The starting design is a 118-residue nanobody (VHH) set against a largely helical patch of a tRNA-uridine aminocarboxypropyltransferase from Pseudobdellovibrionaceae. All structures and binding effects described here are computed, and none has been measured.

Target sequence: MNQPFSRKRKTINPCPTCFLHRQRCICDSIPKLDLKTRLSLIIHAKEMKRTTNTGRLALQALTNSQMIVRGSTTERVDLSSLLDPNYETYVLFPSDDALNLEDLQPQKPVQLIVSDGNWRQASKLNTRHPELGHLPRVKIGAANTAKYHLRKEHFSEGLSTLEAIALAFRIVEGEAVGDSLLALYHKKLTATLEGRGVNLEK

Starting nanobody: QVQLVESGGGLVQPGGSLRLSCVASGFTSDYTIDNWFRQAPGKEREFVAGVYGGIGLTYYADSVKGRFTVSRDDAKNTVYLQMNSLKPEDTGVYYCKRLDLPTGKELWGQGTQVTVSS

Structure prediction before any mutation:
Amino acid sequence: MNQPFSRKRKTINPCPTCFLHRQRCICDSIPKLDLKTRLSLIIHAKEMKRTTNTGRLALQALTNSQMIVRGSTTERVDLSSLLDPNYETYVLFPSDDALNLEDLQPQKPVQLIVSDGNWRQASKLNTRHPELGHLPRVKIGAANTAKYHLRKEHFSEGLSTLEAIALAFRIVEGEAVGDSLLALYHKKLTATLEGRGVNLEK
Amino acid sequence: QVQLVESGGGLVQPGGSLRLSCVASGFTSDYTIDNWFRQAPGKEREFVAGVYGGIGLTYYADSVKGRFTVSRDDAKNTVYLQMNSLKPEDTGVYYCKRLDLPTGKELWGQGTQVTVSS
């Protein structure tokens, strides 16, 4: 009798939109934000089914957004929308040479490219897709942001993508937009942890 | 009873400085956003500055960048707004707002008057 590769029990028949147990579904809490800033989320095909994937919630909240799936063996990824000249396009990536997002003075609407997953997956994006390697990188704020962001990702894999998107949109679209996305992130985090039997400290 | 109380407003000459305080009582959380807003007579309330409390990330309206600094002292549960190089257009009632991110609950202070006039 063979057991599967993973012994973890995944959520059976989760909500197709928020990926929580259907009793903990948060879809009624997802804001609808119609913004000039475009989110372009690049997700590896292996990440499409993870219940902890928070980046796809950003797609539900942001009407000017798209998902680009990479790593499929049956399709060549189409990156042409990332080269749209009507946008100033940046990759959200906390490298040493990244520009501070808050220091930008864009002349066109911004397109933010975000790789869904951990920072290791984001670093591979430049290597695997050289047409993106020339795009400028941006990062969120000071070193304290990097420490907190990495700590969160370390303990809640996939849950930090929406937080990073929310913080970036707070910078480019203002407080009301960012706070709405941050509240969505924290609502997803709370529902996920309660589904695991963990009470958040208050 | 959870409450936000602003203080530190007053009358100051152009080019002067003020430091506003917002003390939160009855409430502590690592996951808050603390914002300062202001409202001039006859105008709508506008965002000034804010801090995401868990990681200390700060944000500023373009009109105050380089002149204002927002900060938070977690031990005192207090949010500050240091206002330097004040201009007459900075005049207004300054409000602090706290958003508790896990619950979505918003709290507003009652405001403190800042007047910049020669």
């Amino acid at each position: 009798m063979n057991q599967p590769f993973s012994r973890k029990r995944k959520t059976i028949n989760p909500c197709p939109t928020c990926f929580l147990h259907r009793q903990r579904c948060i879809c009624d809490s997802i804001p609808k934000l119609d913004l000039k800033t475009r989110l372009s989320l690049i997700i590896h095909a292996k990440e499409m089914k993870r219940t902890t994937n928070t980046g796809r919630l950003a797609l539900q909240a942001l009407t000017n957004s798209q998902m680009i799936v990479r790593g499929s063996t049956t399709e060549r990824v189409d990156l042409s929308s990332l080269l749209d000249p009507n946008y100033e396009t940046y990759v959200l990536f906390p490298s040493d040479d990244a520009l501070n997002l808050e220091d930008l003075q864009p002349q066109k609407p911004v397109q933010l490219i975000v790789s869904d997953g951990n920072w290791r997956q984001a670093s591979k994006l430049n290597t695997r897709h050289p047409e993106l390697g020339h795009l400028p990188r941006v990062k969120i704020g000071a070193a304290n942001t990097a420490k907190y962001h990495l700590r969160k990702e370390h303990f809640s894999e996939g849950l930090s993508t929406l937080e990073a998107i929310a913080l970036a949109f707070r910078i480019v679209e203002g407080e009301a937009v960012g706070d709405s996305l941050l509240a969505l992130y924290h609502k997803k985090l709370t529902a996920t942890l309660e589904g695991r039997g963990v009470n958040l400290e208050k | 009873q959870v409450q936000l109380v602003e203080s530190g407003g007053g009358l100051v000459q152009p080019g002067g400085s003020l430091r506003l305080s917002c003390v939160a009582s009855g409430f502590t959380s690592d996951y808050t956003i603390d914002n300062w807003f202001r409202q001039a007579p006859g105008k709508e309330r506008e965002f000034v500055a804010g801090v995401y409390g868990g990681i200390g990330l700060t944000y500023y309206a373009d009109s105050v960048k380089g002149r204002f600094t927002v900060s938070r002292d977690d031990a005192k549960n207090t949010v500050y707004l240091q206002m330097n190089s004040l201009k007459p257009e900075d005049t207004g009632v300054y409000y602090c707002k706290r958003l508790d991110l896990p619950t979505g609950k918003e709290l507003w202070g009652q405001g403190t008057q800042v007047t910049v006039s020669s």

Residues are numbered sequentially along each chain, not by an antibody scheme. From CDR1, Tyr31 rests on the target's His186, Ile33 meets its Asp179 and Leu182, and Asn35 hydrogen-bonds to its Arg170 and Asp179. From CDR2, Tyr52 hydrogen-bonds to the target's Glu163 and His186, while Ile55, Leu57 and Tyr59 cover its Tyr148, Leu167, Arg170 and Ile171. CDR3's Leu99 and Leu101 lie along the target helix carrying Asp179 and His186, and framework Phe37 and Phe47 meet the target's Glu175. Each trial changes the nanobody and is compared with the working design, the best so far.

Trial 1 makes two swaps, Tyr31Ala and Tyr59Arg. The first tyrosine touches the target's His186, the second its Arg170 and Ile171. The variant comes out far behind in the prediction, with no reliable placement on the target, and is dropped. Alanine gives up a ring contact and arginine brings positive charge toward the target's Arg170, so either could be responsible.

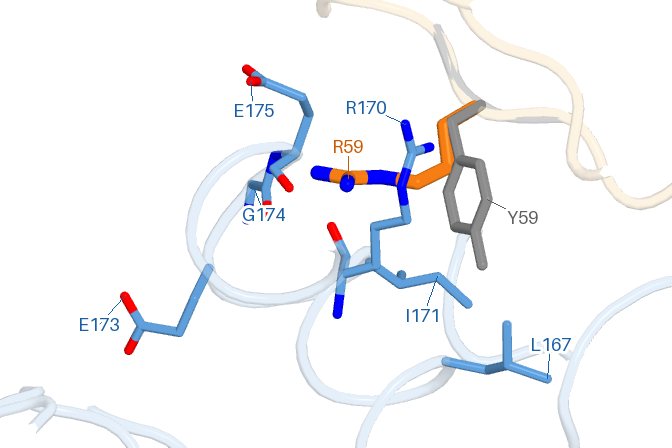
Tyr59Arg overlaid on the earlier pose near target Arg170 and Ile171, with the old side chain gray, the new one orange and target residues blue. Throughout, dashed lines are the polar contacts of just the one model drawn; the text goes by what most predictions agree on, which may be fewer bonds.

Trial 2 is Leu57Val, at a CDR2 position that leans on the target's Leu167. It is predicted to bind far better and becomes the working design. Valine keeps Leu167 and adds the target's Ala143, suggesting that a shorter hydrophobic side chain lets CDR2 settle against that target loop.

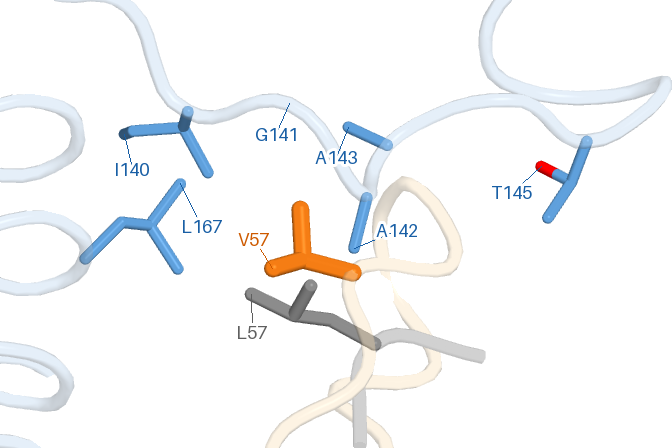
Leu57Val with target Ile140, Ala143 and Leu167.

Trial 3 pairs Gly56Val with Tyr59Gln. Gly56 grazes the target's Ala142, while Tyr59 lies against its Arg170 and Ile171 and now hydrogen-bonds to the backbone of its Leu167. The pair is predicted to be very damaging and is discarded. No dependable binding arrangement emerges. Valine may restrict a turn that needs glycine's flexibility, or glutamine may be a poor substitute for a broad ring.

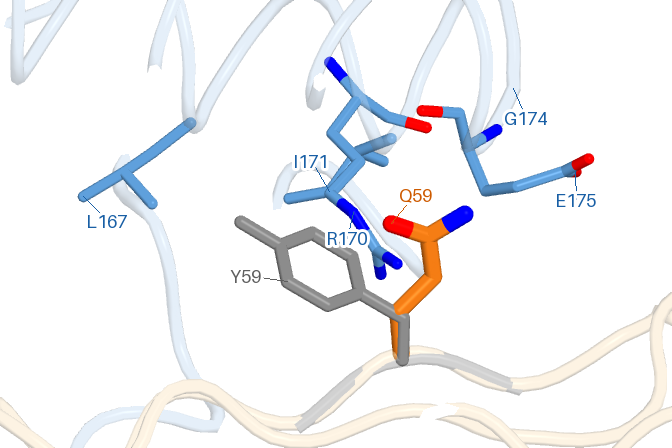
Tyr59Gln overlaid on the earlier pose, with target Leu167, Arg170 and Ile171.

Trial 4, Ile55Val, shortens a CDR2 side chain that touches the target's Tyr148 and Arg151. The result is expected to be a weaker binder, so isoleucine stays. Valine loses those contacts and only brushes the target's Lys147, Glu163 and Leu167. Isoleucine's extra carbon probably supplies the necessary reach.

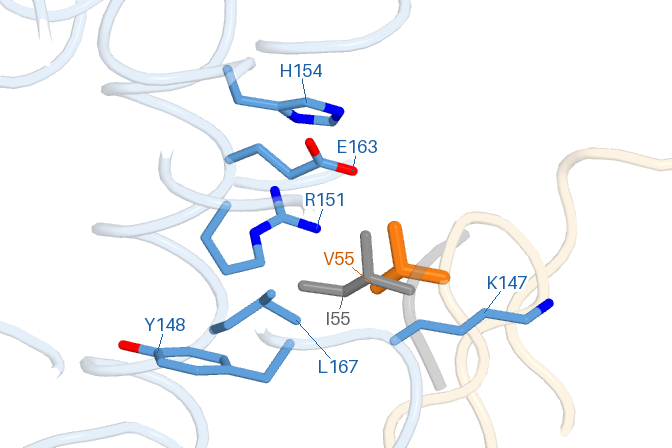
Ile55Val with target Lys147, Tyr148, Arg151, Glu163 and Leu167.

Trial 5 combines Tyr31Phe, Gly54Ser and Val57Leu. Beforehand, Tyr31 rests on the target's His186, Gly54 skims its Arg151, and Val57 touches its Ala143 and Leu167. The combination comes out ahead in the prediction, and all three swaps are kept. Phe31 retains His186, Ser54 hydrogen-bonds to Arg151, and Leu57 spans the target's Ile140 and Leu167. Nearby, the binder's Gly53 backbone bonds to the target's Lys147, and Ile55 gains contact with its Ala143 and a backbone-to-backbone hydrogen bond with its Asn144. A better-seated CDR2 may explain the gain. Because leucine returns here, the preferred size at 57 may depend on its neighbours.

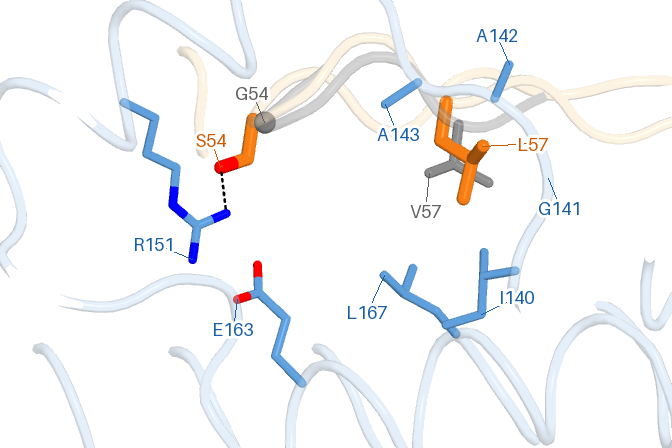
Val57Leu and Gly54Ser with target Ile140, Ala143, Arg151 and Leu167.

Trial 6 introduces Thr28Met and Ile33Tyr in CDR1. Thr28 has no lasting contact with the target, and Ile33 now sits against the target's Arg170 and Asp179. The variant is predicted to bind far worse and is set aside. Its position on the target is uncertain. Tyrosine may be too bulky between those charged side chains, although an effect of methionine cannot be excluded.

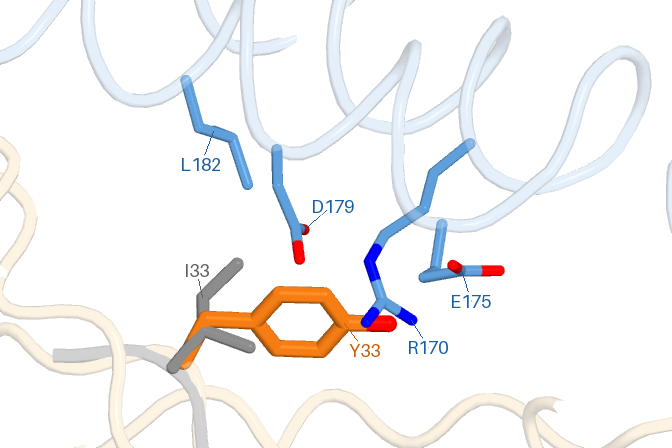
Ile33Tyr overlaid on the earlier pose, with target Arg170, Asp179 and Leu182.

Trial 7 tries Ile33Leu with Thr103Ile. Ile33 still meets the target's Arg170 and Asp179, and Thr103 in CDR3 lightly contacts its Lys187. The prediction puts this pair far behind, without a credible docked structure, and neither swap is kept. The old contacts do not explain so large a loss. Leucine's different branching or the removal of threonine's hydroxyl might matter.

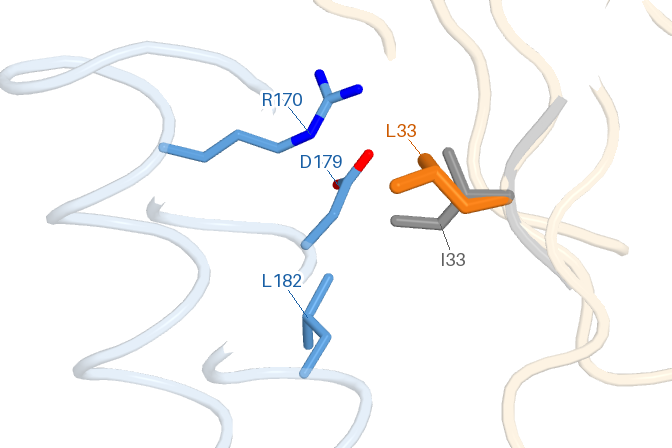
Ile33Leu overlaid on the earlier pose, with target Arg170, Asp179 and Leu182.

Trial 8 moves a hydroxyl from one ring to another through Phe31Tyr and Tyr59Phe. Phe31 touches the target's His186, and Tyr59 its Arg170 and Ile171. The exchange is predicted to be advantageous and gives the next working design. Tyr31 keeps His186, while Phe59 holds both earlier partners and adds the target's Leu167. A fully nonpolar ring may suit that partly hydrophobic surface, though the two swaps' contributions cannot be separated.

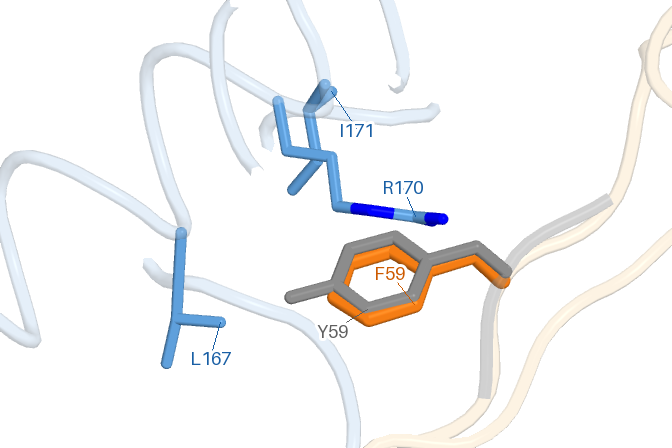
Tyr59Phe with target Leu167, Arg170 and Ile171.

Trial 9 alters CDR3 with Leu99Phe and Leu101Ile. Leu99 lies against the target's Asp179, and Leu101 against its Leu182, Ala183 and His186. A much weaker binder is expected, and both leucines remain. Phe99 still touches Asp179, but Ile101 loses Ala183. Elsewhere, the binder's Ile33 trades Asp179 for Leu182, Asn35 loses its hydrogen bond to Asp179, and Phe47 leaves the target's Glu175. The new shapes seem to shift the nanobody along the helix, disturbing contacts well beyond CDR3.

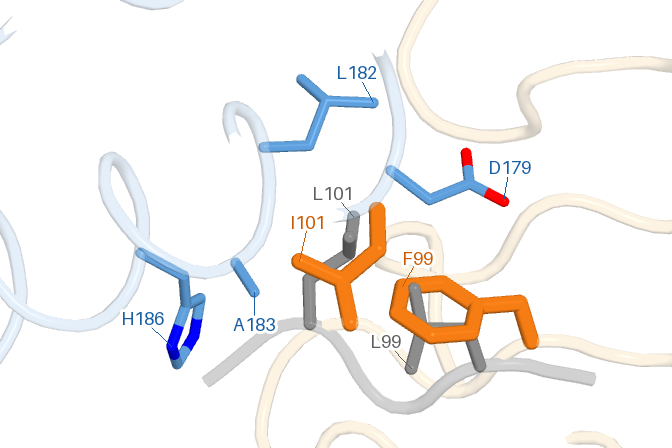
Leu101Ile and Leu99Phe with target Asp179, Leu182, Ala183 and His186.

Trial 10 brings together Asn35Asp, Tyr52Ser and Leu101Met. Asn35 hydrogen-bonds to the target's Arg170 and Asp179. Tyr52 bonds to its Glu163 and His186 and lies over its Leu167 and Leu182, while Leu101 covers its Leu182, Ala183 and His186. The set is predicted to be severely damaging and is dropped. No convincing complex is modelled. Aspartate could repel Asp179, serine probably cannot span tyrosine's partners, and methionine's share is unknown.

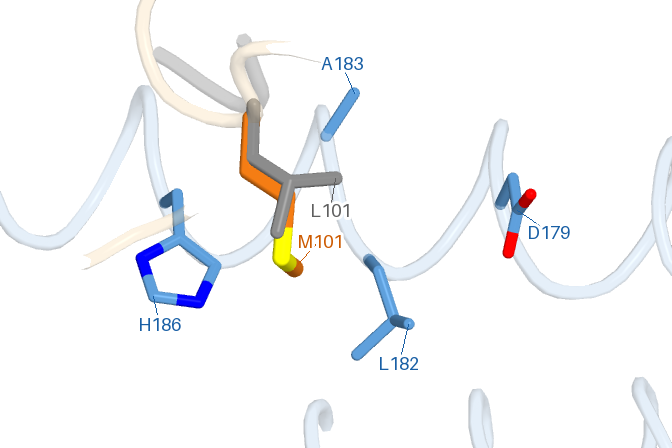
Leu101Met overlaid on the earlier pose, with target Leu182, Ala183 and His186.

Trial 11 changes two of the same sites with Asn35Arg and Tyr52His. The asparagine bridges the target's Arg170 and Asp179, and the tyrosine its Glu163 and His186. This variant comes out far behind in the prediction and is not kept. It finds no well-defined seat. Arginine may crowd or repel Arg170, and histidine may fall short of tyrosine's reach. With oppositely charged partners, position 35 plausibly suits a small neutral amide.

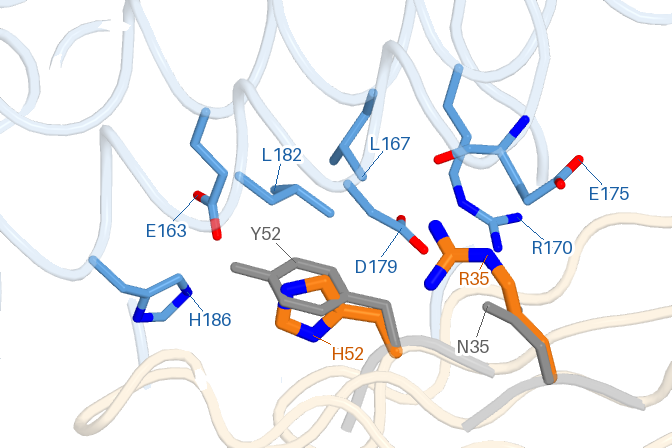
Tyr52His and Asn35Arg overlaid on the earlier pose, with target Glu163, Arg170, Asp179 and His186.

Trial 12 consists of Phe59Asp and Pro102Leu. Phe59 covers the target's Leu167, Arg170 and Ile171, and Pro102 in CDR3 touches its His186. Binding is predicted to be far worse, so the working design stands. The variant cannot be placed with confidence. Aspartate would put charge against hydrophobic side chains, and losing proline could loosen CDR3.

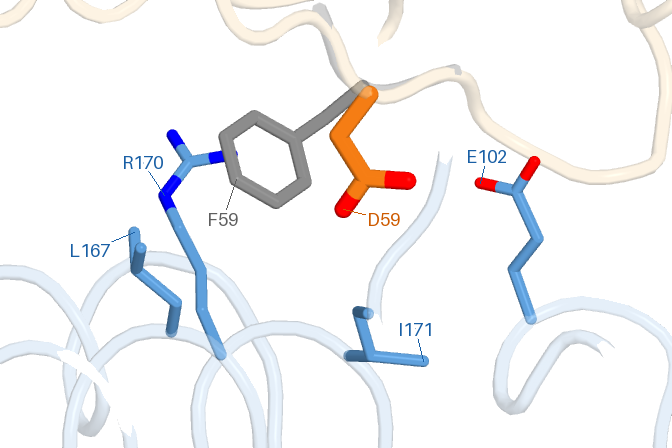
Phe59Asp overlaid on the earlier pose, with target Leu167, Arg170 and Ile171.

Trial 13 applies Ile33Thr and Ser54Ala. Ile33 touches the target's Arg170 and Asp179, and Ser54 hydrogen-bonds to its Arg151. This variant is expected to be a stronger binder and becomes the working design. Thr33 both touches and hydrogen-bonds to Asp179, while Ala54 gives up the Arg151 bond and just grazes the target's Lys147. The binder's Lys97 gains a salt bridge to the target's Glu175, and Phe59 loses its contact with Leu167. A small polar side chain plausibly suits the charged surroundings of 33, but neither swap is tested alone.

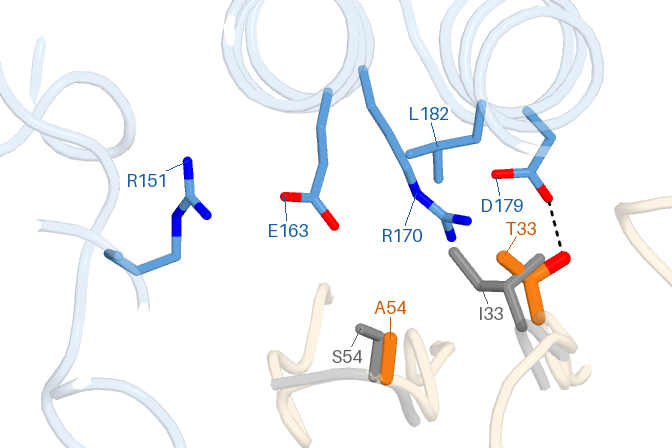
Ile33Thr and Ser54Ala with target Arg151, Arg170 and Asp179.

Trial 14 groups Tyr31Pro, Gly50Gln and Lys97Arg. Tyr31 rests on the target's His186, Gly50 in CDR2 skims its Arg170, and Lys97 in CDR3 pairs with its Glu175. The three together are predicted to be highly damaging and are discarded. The binding geometry is left unresolved. Proline removes an aromatic ring and constrains CDR1, and glutamine may not fit in glycine's space. Arginine preserves the charge, but its own effect is unknown.

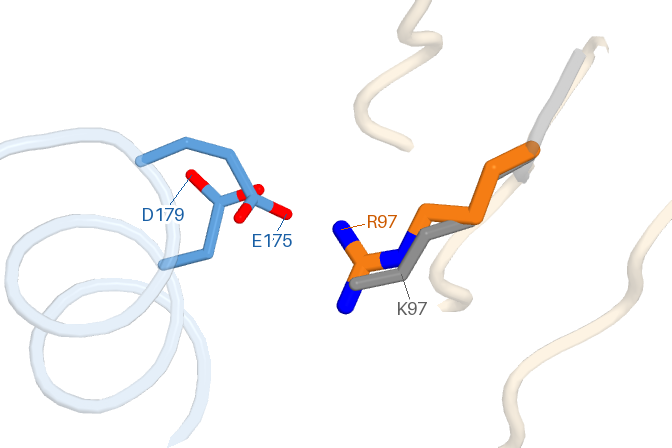
Lys97Arg overlaid on the earlier pose, with target Glu175 and Asp179.

Trial 15 couples Leu57Val with Thr103Tyr. Leu57 touches the target's Ile140 and Leu167, and Thr103 brushes its Lys187. The prediction places the variant far behind, with no trustworthy bound structure, and it is dropped. Since Leu57Val alone was favorable in trial 2, the bulky tyrosine is a suspect, but the altered CDR2 may also now prefer leucine.

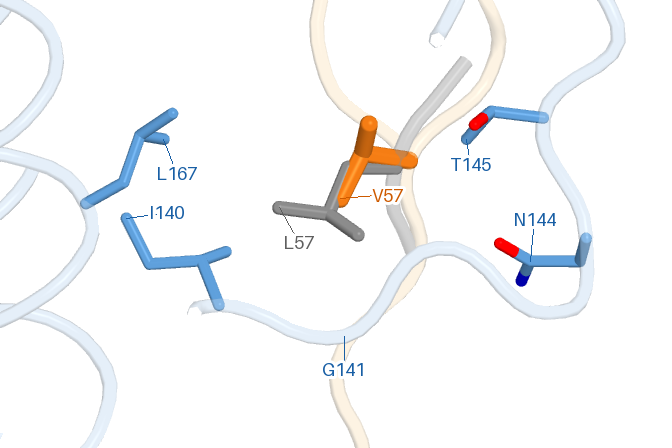
Leu57Val overlaid on the earlier pose, with target Ile140, Asn144 and Leu167.

The best design overall comes from trial 13. It differs from the start by Ile33Thr, Gly54Ala and Tyr59Phe, is predicted to bind far better, and has a confidently modelled interface. That interface also includes salt bridges from the binder's Asp30 and Lys65 to the target's Lys147 and Glu102, respectively.

Final nanobody: QVQLVESGGGLVQPGGSLRLSCVASGFTSDYTTDNWFRQAPGKEREFVAGVYGAIGLTFYADSVKGRFTVSRDDAKNTVYLQMNSLKPEDTGVYYCKRLDLPTGKELWGQGTQVTVSS

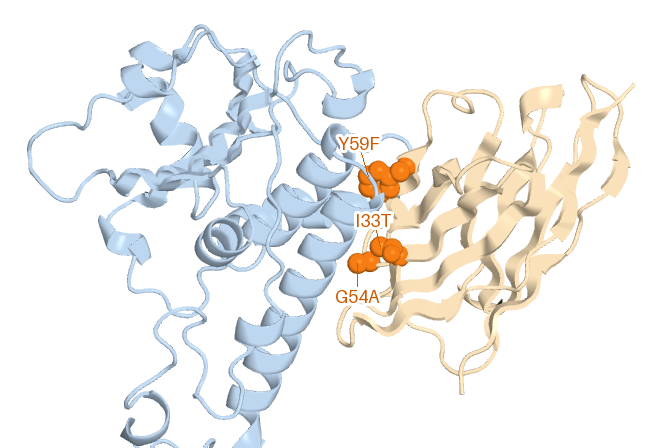
The final complex, with the target pale blue, the nanobody pale orange and side chains that differ from the start as orange spheres.

Against this target, the predictions favor small, neutral hydrogen-bonding side chains at the charged centre: binder Thr33 for the target's Asp179, and Asn35 for both Asp179 and Arg170, with Lys97 reaching its Glu175. Around these they favor rings: Tyr52 between the target's Glu163 and His186, tyrosine or phenylalanine at 31 against His186, and Phe59 over Arg170 and Ile171. Aliphatic side chains complete the fit, with isoleucine at 55, leucine or valine at 57 depending on context, and leucines at 99 and 101 along the target helix. Position 54 accepts a small residue and need not hydrogen-bond.

The predictions argue against shortening Ile55 or reshaping the two CDR3 leucines together. They also disfavor variants that remove the rings at 31 or 59, replace Tyr52, put charge at 35, place leucine or tyrosine at 33, or add bulk at 50, 56 or 103. Those swaps all occur in combinations, so the warning against any one of them is tentative.